Side-chain changes in a minibinder against ribosomal protein uL22

The target was large ribosomal subunit protein uL22 from Mycoplasma capricolum subsp. capricolum.

Target sequence: MEAKAKLSMIRISPRKMRLVADTIRNKAVSVAVATLKNLNKDAAEPILKLLNSAVANAVNNNGMEADKLYVKTIFVNEGPTLKRFRPRAHGRAYEIFKRTSHVVIVVSDEK

Starting binder: SDEAEEILEQLETVLENLKQAKEDGDEEAIADIEENYEELKDEMEGYDHPGWEEIKAEIEYVMNQ

Modelled complex:
């Protein structure tokens, strides 16, 4: 059995999100939670919240046992790039690009 | 890939903005643009794209002017 959760349009770049996502792939949920809590990276907090949501979906909706769950899948897709406008000298304006990410976690009790 | 091509287009805009900000002597704009460059560079270095080295060299040349 599987359960999933997703986050959309997180203001962290796909590369930064993928680095953290890679640390928990194929890990037992208990190990993944400990890993994320001990990471000093901006992406750790939103991924931990997303993992907790996937576990809650597994337990509450599917009747799965939390202590049997592992991170079967985690992937990051590029979200839209936000453009920020900075008014500057000489009547000019400069675009600043802020990248976003979409993240999906799937937890499973079957290897 | 489409992701790398999009970043390259953004980097072309960064190059043009950096040239203009340096021509204007706008130090706050230069700092903002260079910070955004470093964010896009981090993302682009995750790809093996042949256009990257050329645009990187152009931007970093302008940064050192």

Every structure and outcome here came from a computer prediction, and none was measured in an assay.

1. D24Y and E43K were made in the starting binder, the initial parent sequence. D24, in helix 1, had touched target H90 and paired with R92; E43, in helix 2, had hydrogen-bonded to target S13 and the R15 backbone and paired with R99. The calculation disfavored the design. No reliable complex emerged, but a lysine facing arginines may have been repelled.

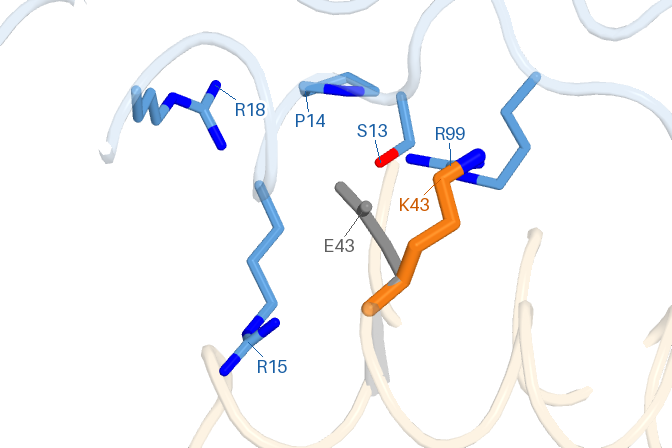
E43K overlaid on the earlier design's pose near target S13, R15 and R99, with the old side chain gray, the new one orange and target residues blue. Each close-up shows one of several predicted models, with close polar atoms joined by dashes; some don't hold up in repeat predictions, and the text doesn't count them.

2. Q10W was combined with D24Y. Binder Q10, in helix 1, had hydrogen-bonded to target T81 and rested against F97, while D24 had paired with target R92. Predicted affinity was lower. The binder's placement was uncertain, so crowding by tryptophan and loss of the salt bridge remained only possible causes.

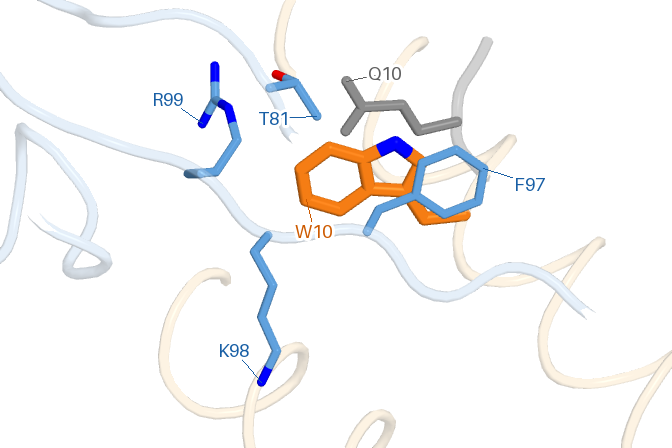
Q10W beside target T81, F97, K98 and R99.

3. D42G and E43L removed neighboring acids from helix 2. The D42 backbone had hydrogen-bonded to target R15, and E43 had engaged target S13, R15 and R99. The result was a predicted loss. The model offered no dependable contacts; less attraction to this basic patch, or a helix loosened by glycine, could have been responsible.

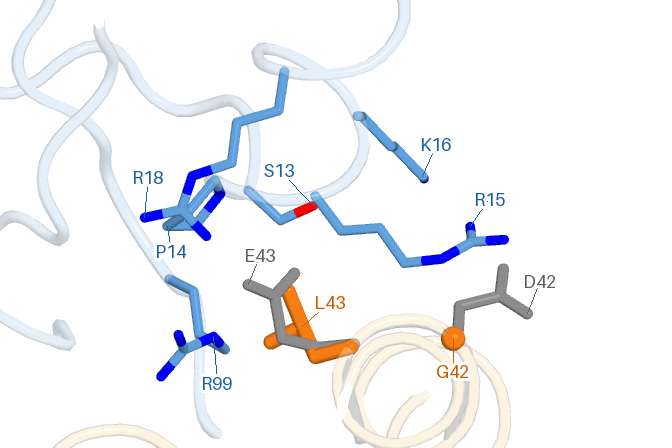
E43L and D42G overlaid on the earlier design's pose near target S13, R15, K16 and R99.

4. D42H alone replaced the aspartate whose backbone bonded to target R15. Predicted affinity was about the same, and the parent sequence stayed. Histidine kept that bond, added another to target R15, and lay against R15 and K16. An acid was apparently dispensable here.

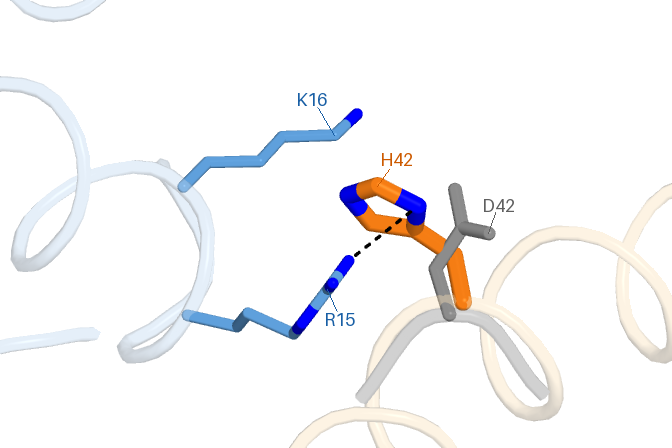
D42H beside target R15 and K16.

5. I33V and E39W altered helix 2, where I33 had leaned on target Y94 and E39 had formed a salt bridge with target K98. By the model, this design was less likely to bind. It could not be placed with confidence, perhaps because it both shortened a hydrophobic side chain and gave up a charge pair.

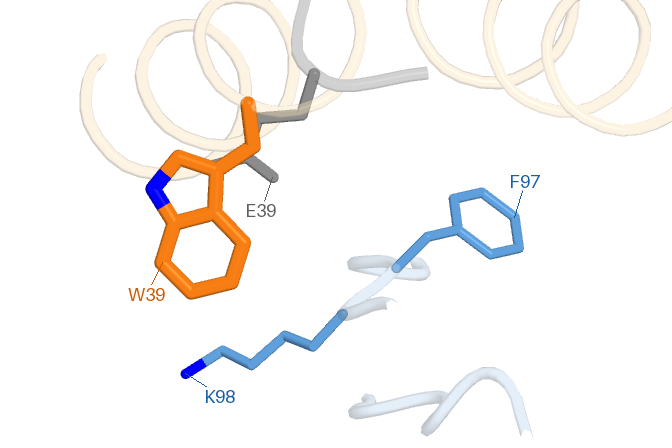
E39W beside target F97 and K98.

6. E39H and D42W put rings in place of the acids that had met target K98 and R15, respectively. The pair was disfavored by the calculation. No trustworthy geometry showed why, though removing two negative charges opposite a basic surface was a plausible cost.

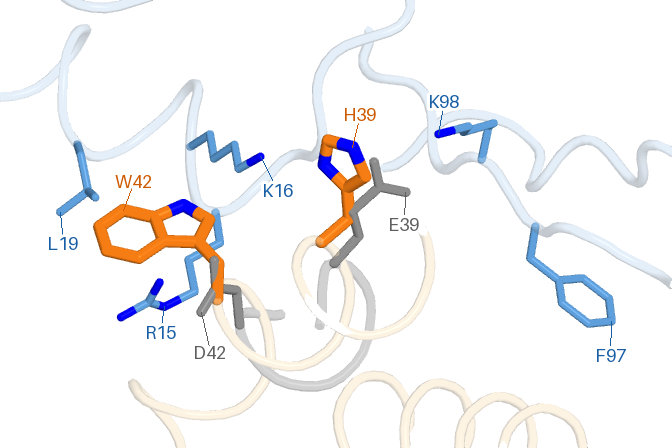
D42W and E39H near target R15, K16, F97 and K98.

7. I33F enlarged a side chain touching target Y94, and D42A trimmed the residue beside target R15. Predicted affinity fell. The binding arrangement was left unresolved. Since position 42 had tolerated histidine, crowding by phenylalanine was a reasonable suspect, but alanine could not be cleared.

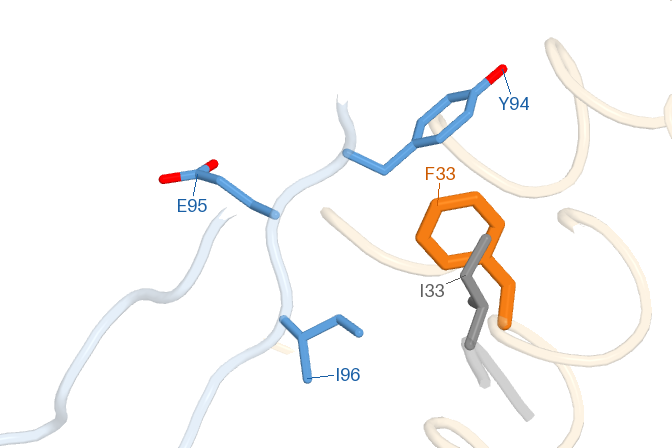
I33F beside target Y94, E95 and I96.

8. Q10L alone replaced the glutamine that hydrogen-bonded to target T81 and touched F97. This brought a predicted gain, and the design became the parent sequence. Leucine kept the contact with target F97 without the hydrogen bond. Elsewhere, binder E6 gained a salt bridge to target R99, and binder E43 lost its hydrogen bonds to target S13 and R15. A medium-sized nonpolar side chain probably suited the aromatic ring better than an amide, which is costly to withdraw from water.

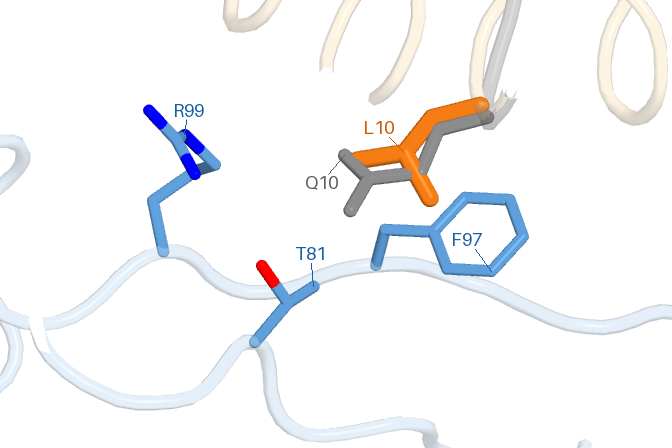
Q10L beside target T81, F97 and R99.

9. E6M and D42E came next. E6, in helix 1, had bonded to target T81 and R99 while sitting near the like-charged E78; D42 by now also had a salt bridge to target R15. The model returned a predicted loss. M6 lay against target E78, E42 switched to target K16, and contacts around target Y94 shifted. Giving up the arginine pairings may have outweighed any relief from repulsion.

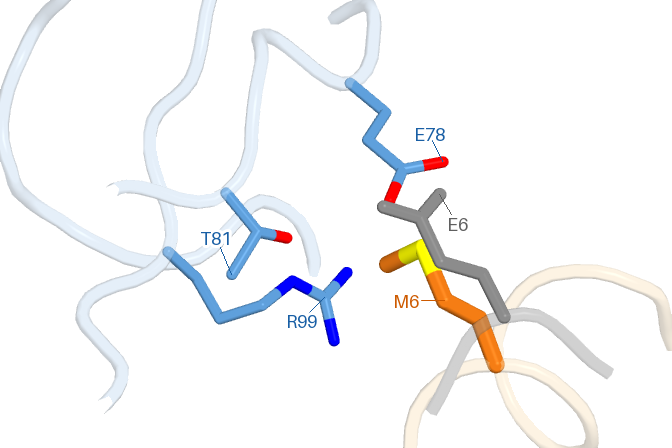
E6M beside target E78, T81 and R99.

10. T13R and D32E lengthened a side chain on each helix. T13 had touched target F97, while D32 had only grazed target R86 and I96. The calculation favored the design, and both changes entered the parent sequence. R13 stayed against target F97 and formed a salt bridge with E95. Binder E32 nestled against target R86, Y94 and I96, paired with R86 and R88, and hydrogen-bonded to Y94. Longer reach probably brought complementary charges together, although neither change was tested alone.

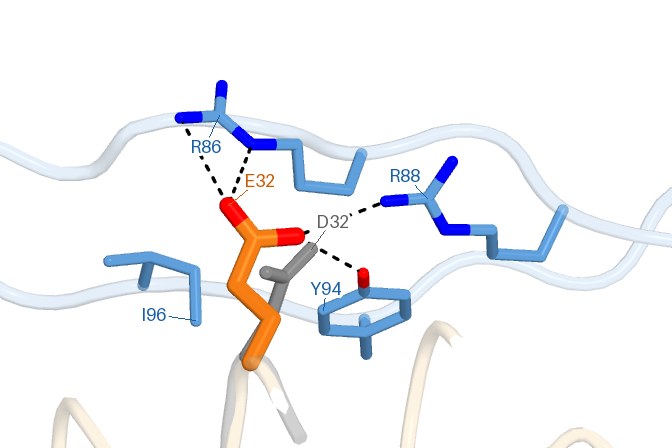
D32E among target R86, R88, Y94 and I96.

11. Q20L and N36M made two amides nonpolar. Q20, in helix 1, had touched target R92; N36, in helix 2, had contacted target I96 and F97 and hydrogen-bonded to the F97 backbone. Predicted affinity dropped. L20 moved to target R88 and Y94, and contacts with target R86 rearranged. M36 kept the packing but lost the hydrogen bond, possibly leaving a target backbone group without a partner.

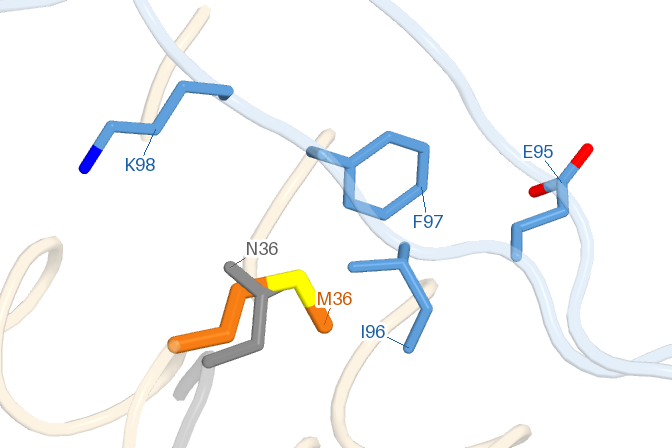
N36M beside target E95, I96, F97 and K98.

12. E6D and D24W changed opposite ends of helix 1. E6 had bonded to target T81 and R99, and D24 had formed a salt bridge with target R92. By the model, the design was more likely to bind, and it became the parent sequence. Those polar bonds all disappeared: D6 touched target E78 despite their like charges, and W24 lay against target R92 and A93. A broad ring against arginine may have supplied the benefit, since the contacts of D6 offered little explanation, but the two changes were not separated here.

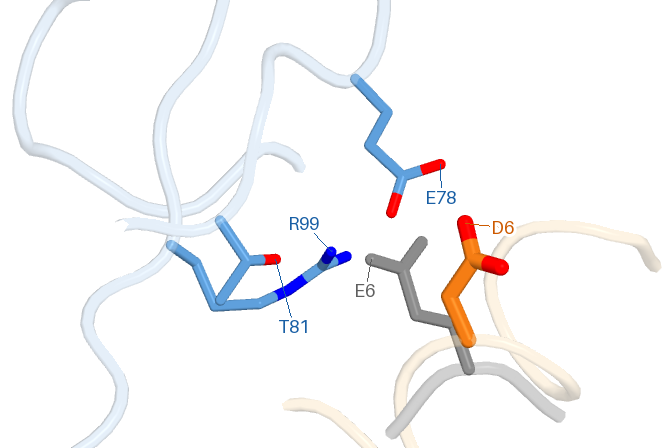
E6D beside target E78, T81 and R99.

13. I7Y was paired with E32I. I7, in helix 1, had rested on target R99, and E32 had engaged target R86, Y94 and I96. The predicted loss was large. No credible complex was found. Isoleucine could supply neither glutamate's salt bridge nor its hydrogen bond, and tyrosine may have added crowding.

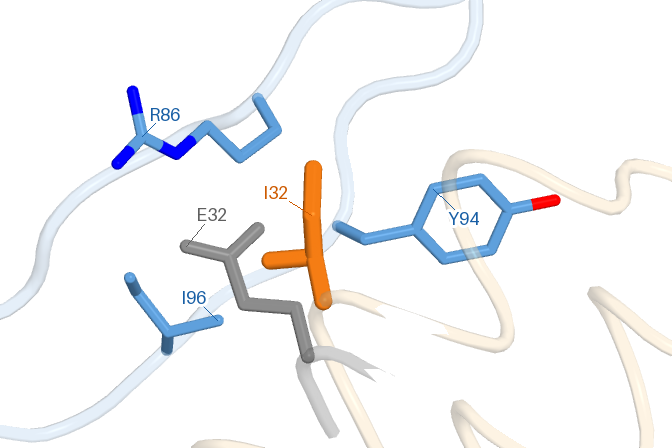
E32I beside target R86, Y94 and I96.

14. N17M came with the reversion W24D. N17, in helix 1, had touched target Y94 and hydrogen-bonded to the E95 backbone; W24 had covered target R92 and A93. Predicted affinity was essentially unchanged, so the parent sequence was kept. M17 spread across target Y94, E95 and F97, while D24 regained its salt bridge to target R92. Both changes may have been neutral, or one may have offset the other.

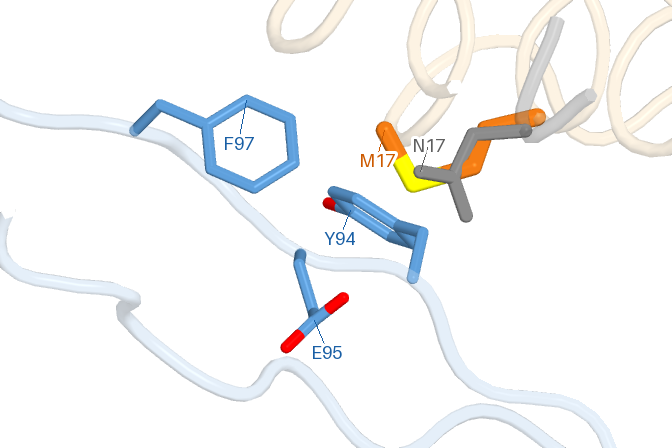
N17M beside target Y94, E95 and F97.

15. W24Y and E39Q altered the ring lying on target R92 and A93 and the acid paired with target K98. The calculation disfavored this combination. Y24 kept only target R92, Q39 scarcely reached target K98, and binder N17 lost its bond to the target E95 backbone. Reduced packing and the missing polar bonds could each have contributed.

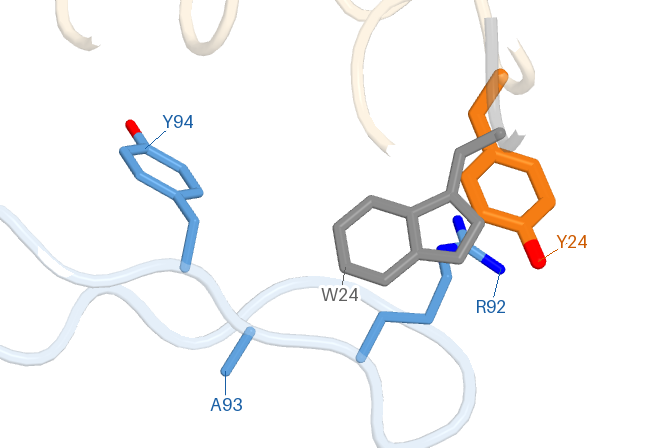
W24Y beside target R92, A93 and Y94.

16. W24Q alone replaced the tryptophan against target R92 and A93. The model rated this design less likely to bind. Glutamine only brushed target R92, suggesting that position 24 benefited from a substantial interaction, and that a neutral amide offered neither tryptophan's surface nor aspartate's charge.

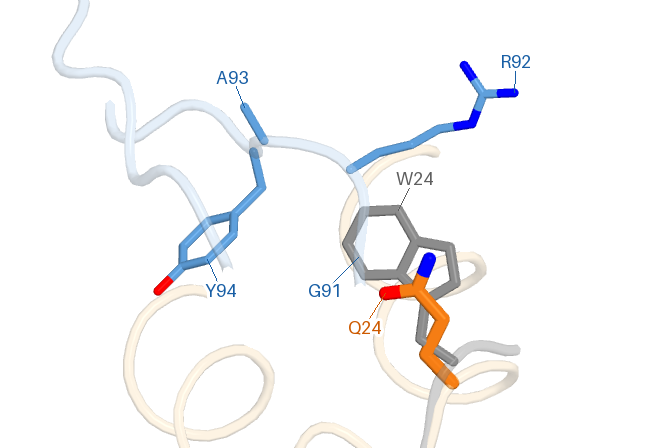
W24Q beside target G91, R92, A93 and Y94.

17. A29S and E32I changed helix 2, where A29 had touched target Y94 and E32 had bonded to target R86 and Y94. Predicted affinity was far lower. S29 kept its contact and added a hydrogen bond to target R88. I32 touched target R86 and I96 but made no polar bonds, and binder W24 slipped off target A93. Both designs containing E32I suffered large predicted losses, which pointed to the glutamate's importance, although each carried a second change.

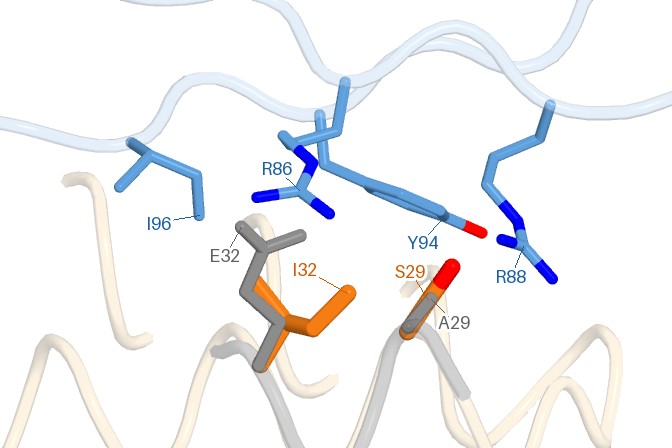
E32I and A29S among target R86, R88, Y94 and I96.

The best sequence overall was design 12, which carried E6D, Q10L, T13R, D24W and D32E. It showed a large predicted gain over the start, and its interface was modelled with confidence.

Final binder: SDEAEDILELLERVLENLKQAKEWGDEEAIAEIEENYEELKDEMEGYDHPGWEEIKAEIEYVMNQ

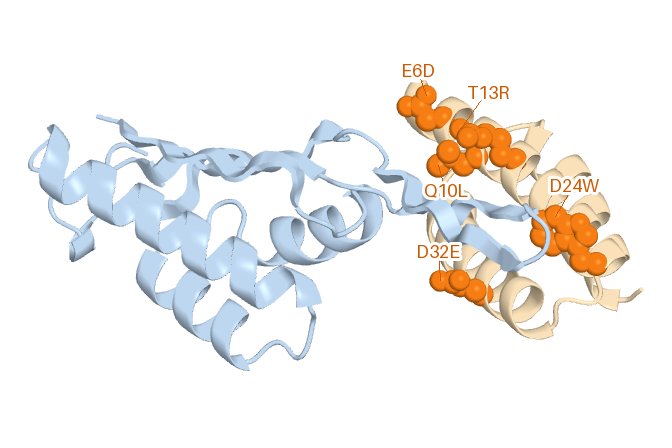
The whole final complex, with the target pale blue, the binder pale orange and side chains that differ from the start as orange spheres.

Against this target, the predictions favored nonpolar packing on the strand from Y94 to F97, surrounded by complementary charges. Binder L10, V14 and the stem of R13 covered target F97, while binder A29 and I33 met target Y94. The amides of binder N17 and N36 hydrogen-bonded to the strand's backbone, although N17 appeared replaceable. A broad ring at binder position 24 suited target R92 and A93. The favored design also placed glutamate at 32 for target R86 and Y94, arginine at 13 for target E95, and acids at 3, 39 and 43 for target R18, K98 and R99, with binder D26 and E28 facing target R88.

The strongest warning from the predictions was against isoleucine in place of binder E32, and glutamine at 24 was disfavored on its own. Removing the acids at 39 or 43, resizing I33, putting tryptophan at 10 or replacing the amide at 36 also looked best avoided, though that evidence came only from paired changes.